The target is ClpS from Alphaproteobacteria, an adapter protein that delivers substrates to the ATP-dependent Clp protease. The site is a patch of beta strands with neighboring loops and part of a helix, and the binder is a nanobody.

Target sequence: MSDIDTKPQAVERTKTKQPPLYKVILLNDDYTPREFVVVVLKAVFRMTEEQSYRVMMTAHQLGVCVVATYTRDIAESKTTEANDMGRSAGHPLEFSTEPEE

Starting nanobody: EVQLVESGGRLVRTGGSLRLSCAASGRTSNIYEMGWFRQAPGKEREVVAAIGLRTGGTWHADFVKGRFTISRDNAKNTVYLQMNSLKPEDTAVYYCAAKTIGPGFTYVITYWGQGTQVTVSS

Here is the predicted structure of the unmutated complex.
């Protein structure tokens, strides 16, 4: 005698309207000129030169630095723009978009 | 948690070509950069080439300019070093390295392979 299991339909809970947030992180490489990293941080992320230098140096020391937090679409757009600048200049510069935790 | 295995090192003549491979296994999704380093007897280890795995951006040391090319096959989690116009001074143990993002995205870990010997004869 076989059991046939009918899967119950789950009741969906009320969802919040706030979209989840994502970090844009700078990943250190030892090859991209430091001044170029500063240019990208200022142009794409609207940082001051002082902020850009601190972010660049943090990534240098720790290997990674959080640059900013946005909604997913904005974070991905900013990451793409920054990475395109690095690729166009011939550098292995990488930013990544990661879920905030 | 990441293992790197280099292969392809052997004896070649001056002017010859060789392709090195580095296969990554384990938690490879966290790898964002891979590179090739080399160490000749009595010398410090030096970087040869690097590639950003998410963008494909590359960098090559001046001493290999125009002769070596780093590349990746994303489907195989493998990076390559195509070595052309080899010279005796390219003789070294070649190491693969991979940089990974640590938990919480607050630090990085670098993993190294065991190395593969390249010998270029006159």

All structures here are computed, and every verdict on binding comes from a prediction about the interface rather than a measurement. Numbering is sequential along each chain, with no antibody scheme.

At the start, the nanobody's CDR2 residues L53, R54 and T55 hydrogen bond to target E94, while its V47, A50 and W59 gather around target Y31. Its Y32 and I101 rest against target L27. Each variant is made from and compared with the reference, the best design so far.

## Variant 1

Replacing G with E at position 56 and K with H at position 99 is predicted to weaken binding greatly. In the reference, binder K99 forms a salt bridge with target D30, and G56 grazes target E94. The variant cannot be placed reliably. Histidine is shorter and mostly neutral, and glutamate may be repelled by E94, so either could be responsible.

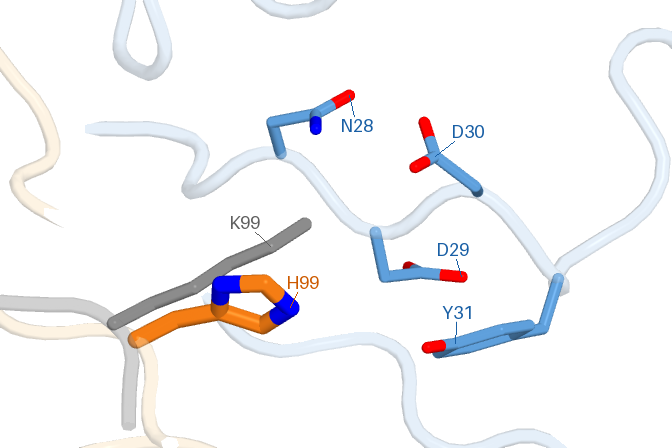
K to H at position 99 near target D29, D30 and Y31, with the old side chain gray, the new one orange and target residues blue. The close-ups each come from a single predicted structure, whose polar contacts are dashed; the text goes by what most predictions agree on, which may be fewer bonds.

## Variant 2

With G to Q at position 57 and Y to L at position 107, the nanobody is expected to be a much weaker binder. Both original residues make only light contact, G57 with target H91 and P92, and Y107 with target L62 and V64. No dependable complex emerges, perhaps because glutamine crowds the target loop.

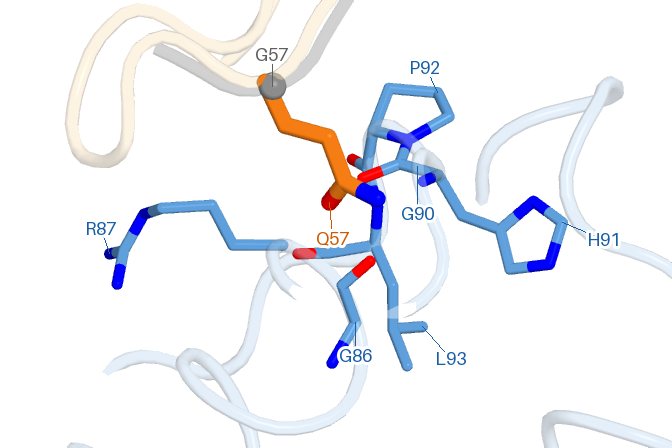
G to Q at position 57, overlaid on the reference pose near target R87, H91 and P92.

## Variant 3

Y to L at position 32 plus G to L at position 56 is predicted to weaken binding sharply. Binder Y32 in CDR1 lies against target L27 and hydrogen bonds to the target's N28 backbone, a bond leucine's side chain cannot make. Bulk at 56 may matter as much, and the variant's placement is too uncertain to tell.

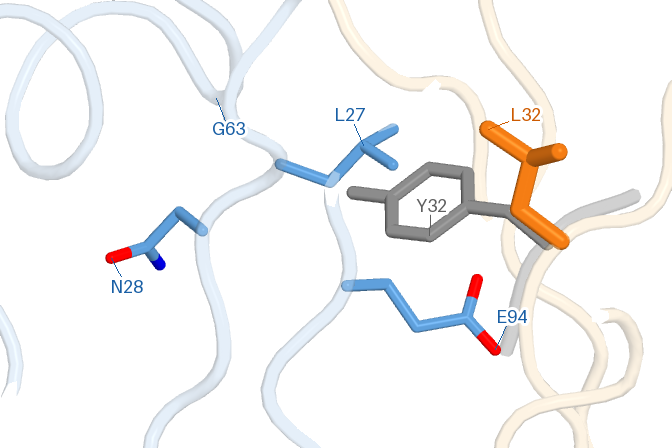
Y to L at position 32 beside target L27 and N28.

## Variant 4

Next come T to Y at position 55 and G to V at position 57, and a far weaker binder is expected. Binder T55 nestles against target N83 and hydrogen bonds to target R87 and E94. The new contacts are unresolved, but a ring and a branched side chain plausibly overfill this part of the site.

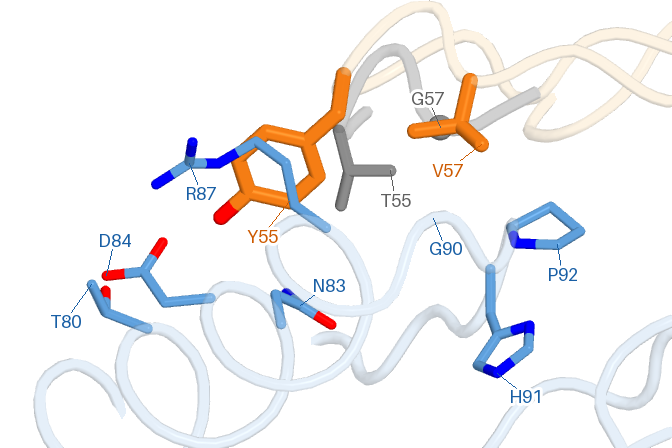
T to Y at position 55 and G to V at position 57 near target N83, R87 and P92.

## Variant 5

Combining E to Y at position 33 with R to H at position 54 is predicted to weaken binding. Binder R54 hydrogen bonds to target S96 and pairs with target E98, whereas E33 only skims the loop around target D29. Histidine probably lacks the reach and charge to stand in, though there is no trustworthy pose to confirm it.

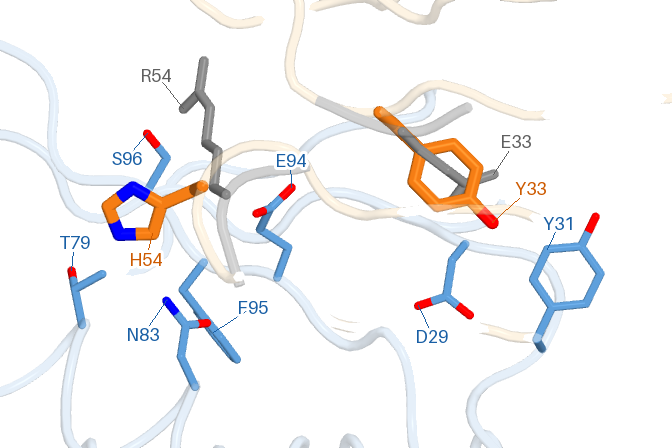
R to H at position 54 and E to Y at position 33, with target Y31, E94 and S96.

## Variant 6

T to S at position 55 with Y to H at position 107 is predicted to strengthen binding greatly. Binder S55 keeps the hydrogen bonds to target R87 and E94 and adds one to the target's L93 backbone, although positions 54 and 55 lose their packing against E94. Dropping threonine's methyl may let the hydroxyl orient better. Binder H107 stays as peripheral as the tyrosine, so the contacts point to serine without isolating its effect. Both replacements enter the reference.

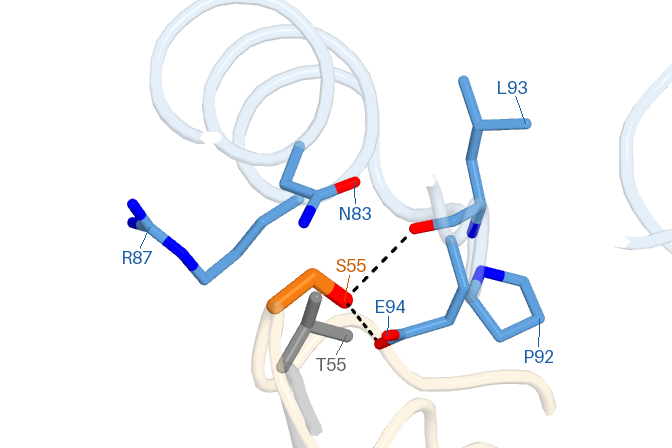
T to S at position 55 among target N83, R87, L93 and E94.

## Variant 7

The variant with G to S at position 57 and F to A at position 105 is expected to be a much weaker binder. Binder S57 gains hydrogen bonds to the backbone of target R87 and H91. In CDR3, A105 keeps phenylalanine's contact with target I25 but not E98, and K99 loses its bridge to target D30. With gains as well as losses, the contacts do not explain so large a drop.

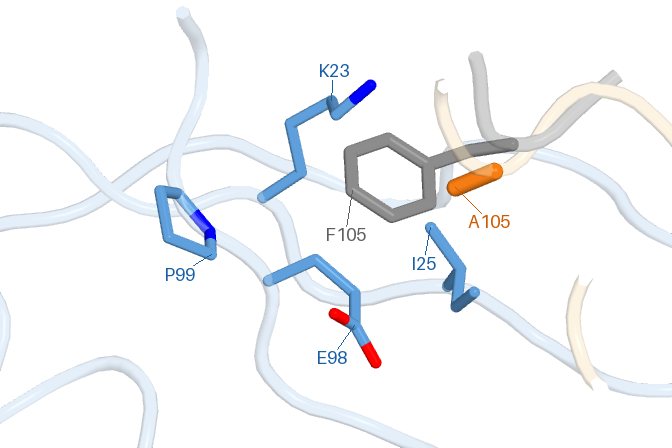
F to A at position 105 near target K23, I25 and E98.

## Variant 8

Changing G to H at position 56 and W to I at position 59 is predicted to weaken binding. Binder I59 still meets target Y31 and P92, and position 56 remains marginal. The partners are unchanged, so the cause is unclear, though isoleucine offers those rings less surface than tryptophan.

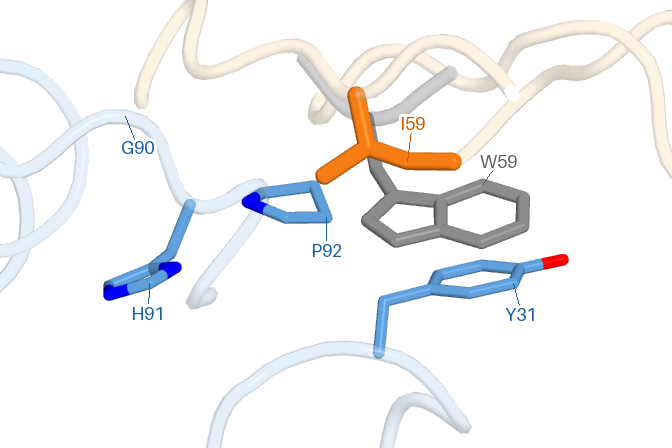
W to I at position 59 beside target Y31 and P92.

## Variant 9

Here E to W at position 33 accompanies T to Q at position 58, and a weaker binder is expected. Binder W33 gains packing against target Y31 and P92, while Q58 stays at the fringe. However, binder A50 loses target Y31 and K99 loses target D30, suggesting that the large ring displaces existing contacts.

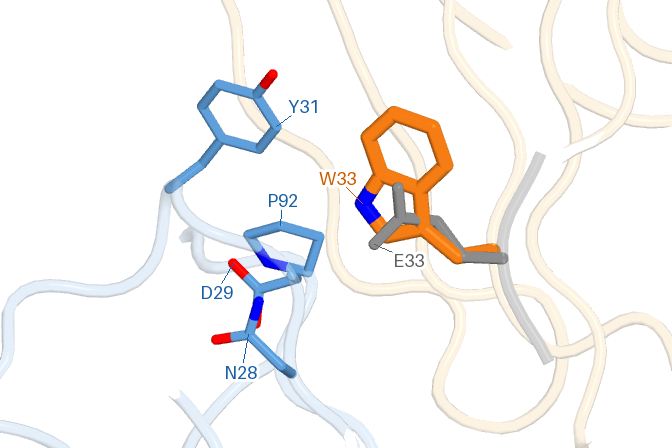
E to W at position 33 near target D29, Y31 and P92.

## Variant 10

R to K at position 54 with T to N at position 58 is predicted to leave binding about the same. Binder K54 retains the hydrogen bonds to target E94 and S96 without the salt bridge to E98, and position 58 still makes only glancing contact. That bridge appears dispensable. The reference stays as it is.

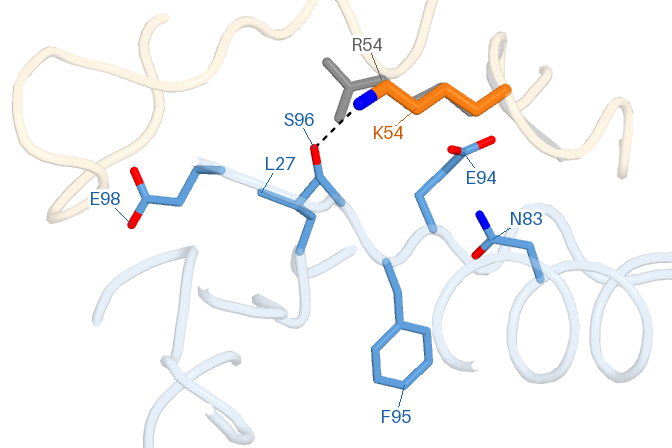
R to K at position 54 with target E94, S96 and E98.

## Variant 11

G to W at position 56 and G to F at position 57 together are predicted to weaken binding severely. The binder's glycines lie lightly against target R87 and nearby residues, and no convincing complex is found without them. The loop may need their small size or the backbone angles glycine allows.

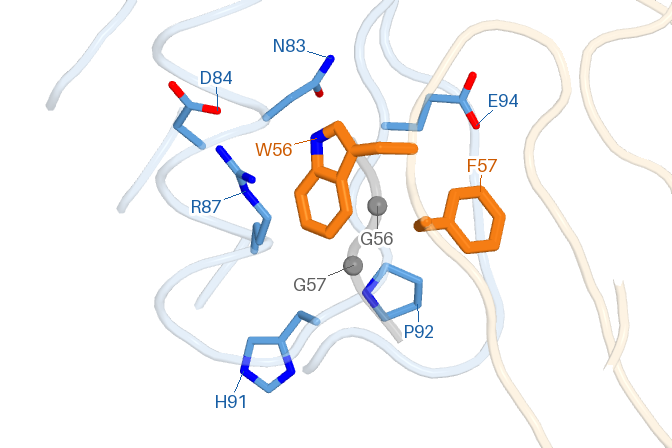
G to W at position 56 and G to F at position 57 near target R87, P92 and E94.

## Variant 12

Pairing Y to S at position 32 with S to D at position 55 is expected to give a far weaker binder. Its placement is uncertain. Serine removes the ring that covers target L27 and E94, while aspartate puts a negative charge where binder S55 hydrogen bonds to that same glutamate. Either could be costly.

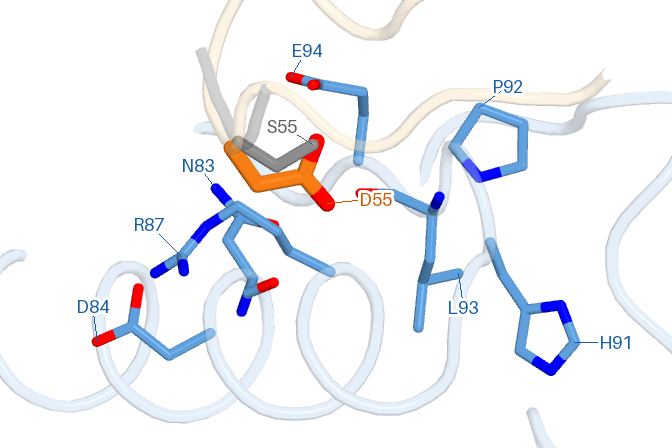
S to D at position 55, overlaid on the reference pose near target N83, R87 and E94.

## Variant 13

G to M at position 52 plus S to E at position 55 is predicted to weaken binding by a wide margin. Binder M52 presses on target P92 and E94, which glycine only brushes, but binder L53 and R54 lose their backbone bonds to E94. Binder E55 also lacks serine's bonds to target R87 and L93. The longer side chains seem to pry CDR2 away from the strand.

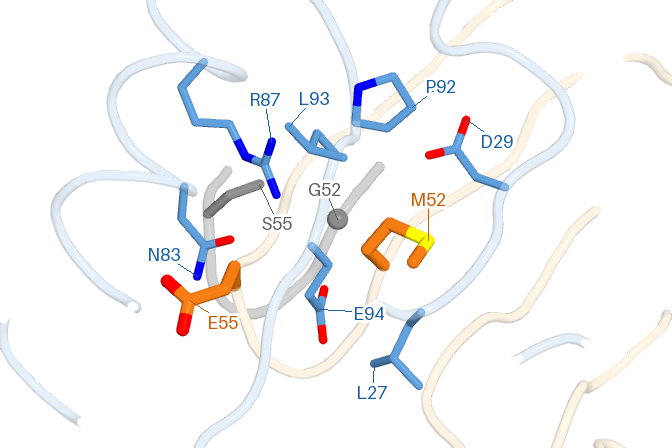
S to E at position 55 and G to M at position 52 near target N83, P92 and E94.

## Variant 14

With L to I at position 53 and I to S at position 109, the nanobody is expected to be a stronger binder. Binder I53 keeps the backbone bond to target E94, position 109 has no lasting target contact before or after, and Y32 loses its bond to target N28. The contacts leave the gain unexplained. Both replacements are carried forward.

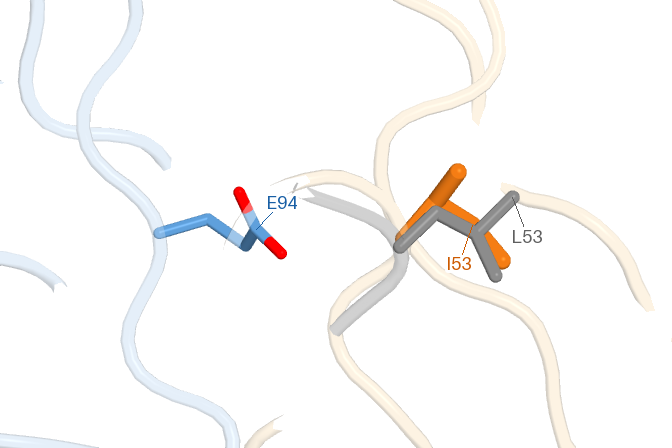
L to I at position 53 beside target E94.

## Variant 15

F to Y at position 105 and T to V at position 106 are predicted to make little difference to binding. Binder Y105 lies against target I25 and E98 as phenylalanine does, and position 106 still just reaches target V64. Similar shapes apparently do similar jobs, and neither replacement is kept.

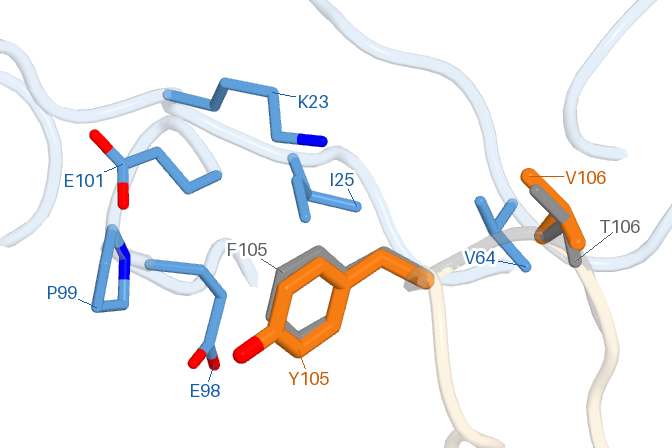
F to Y at position 105 and T to V at position 106 near target I25, V64 and E98.

## Variant 16

Changing F to G at position 105 and V to T at position 108 is predicted to strengthen binding. Both positions loosen their contacts, 105 with target I25 and E98, and 108 with target G63. Binder K99 also loses its salt bridge. In exchange, binder I101 reaches target E98, and the G104 backbone hydrogen bonds to target K23. CDR3 may settle better, although that bond also appears in variant 7 and cannot be the whole explanation. This becomes the reference.

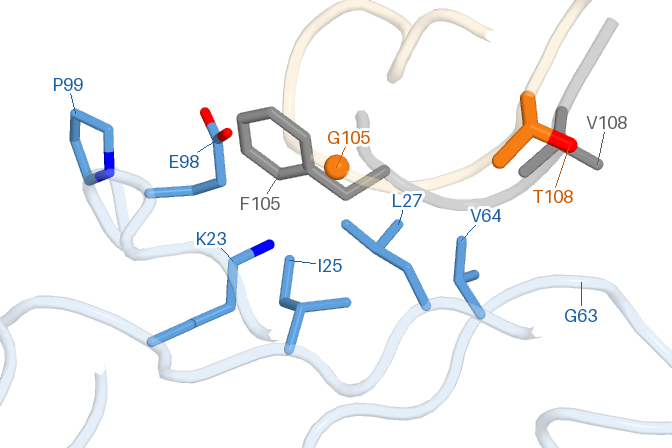
F to G at position 105 and V to T at position 108, with target K23, I25, G63 and E98.

## Variant 17

I to V at position 101 with T to M at position 108 is expected to give a comparable binder. Binder V101 keeps target L27 but gives up I25 and E98, while M108 settles against target G63 and V64. Binder R54 finds new partners, including target E76, as I53 and G104 lose their backbone bonds to the target. The changes seem to cancel, and the reference stands.

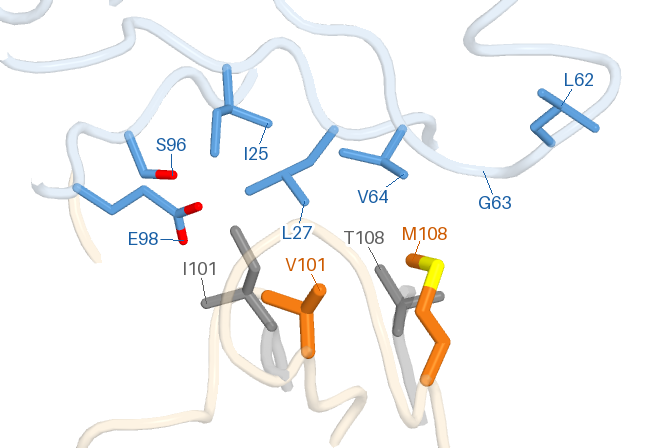
I to V at position 101 and T to M at position 108 near target I25, L27, G63 and V64.

## Variant 18

G to L at position 52 with G to A at position 56 is predicted to weaken binding greatly. Binder L52 gains packing against target P92 and E94, and A56 has no persistent contact. As in variant 13, binder positions 53 and 54 lose their backbone bonds to E94, which suggests that bulk at 52 acts as a wedge.

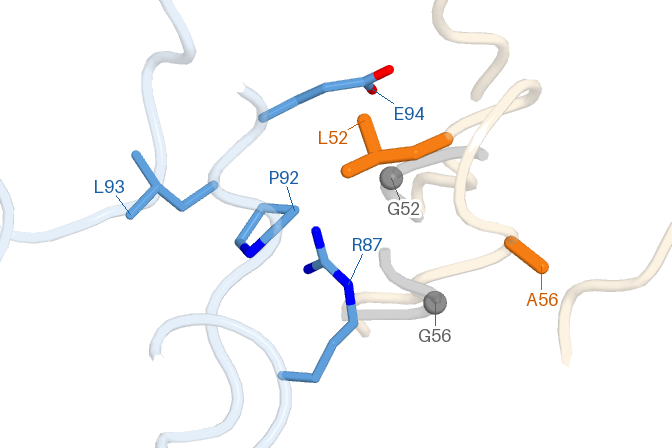
G to L at position 52 and G to A at position 56 near target R87, P92 and E94.

## The resulting design

The best design overall is variant 16, which is expected to be a far stronger binder than the start and has a confidently modelled interface. It carries the new residues I53, S55, G105, H107, T108 and S109.

Final sequence: EVQLVESGGRLVRTGGSLRLSCAASGRTSNIYEMGWFRQAPGKEREVVAAIGIRSGGTWHADFVKGRFTISRDNAKNTVYLQMNSLKPEDTAVYYCAAKTIGPGGTHTSTYWGQGTQVTVSS

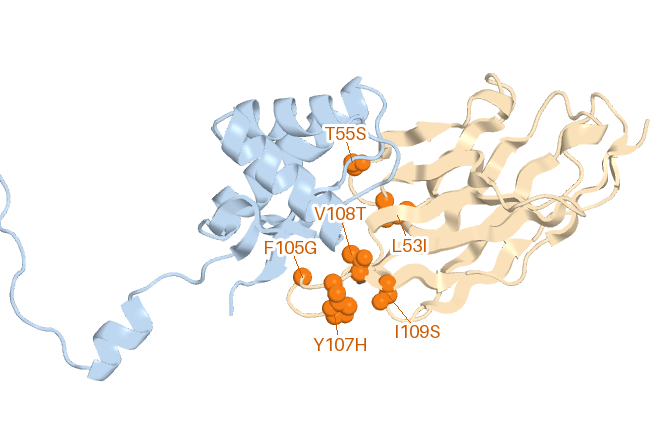
The final complex, with the target pale blue, the binder pale orange and side chains that differ from the start as orange spheres.

The predictions favor a CDR2 whose backbone at positions 53 to 55 hydrogen bonds to target E94. They favor a small hydroxyl side chain at 55, with serine also reaching the target's L93 backbone, and glycine at 52, 56 and 57. Every variant that replaces one of those glycines, or puts an acid or a ring at 55, is predicted to bind more weakly, although replacements always come in pairs.

Around that anchor, the favored designs keep aromatic Y32 against target L27 and E94, broad W59 with the smaller nonpolar V47 and A50 around target Y31, and an aliphatic residue at 101 against target L27. CDR3 appears more adaptable, since the best design does without a ring at 105 or the salt bridge from K99. Above all, the predictions argue against adding side chain bulk at the expense of CDR2's backbone hydrogen bonds.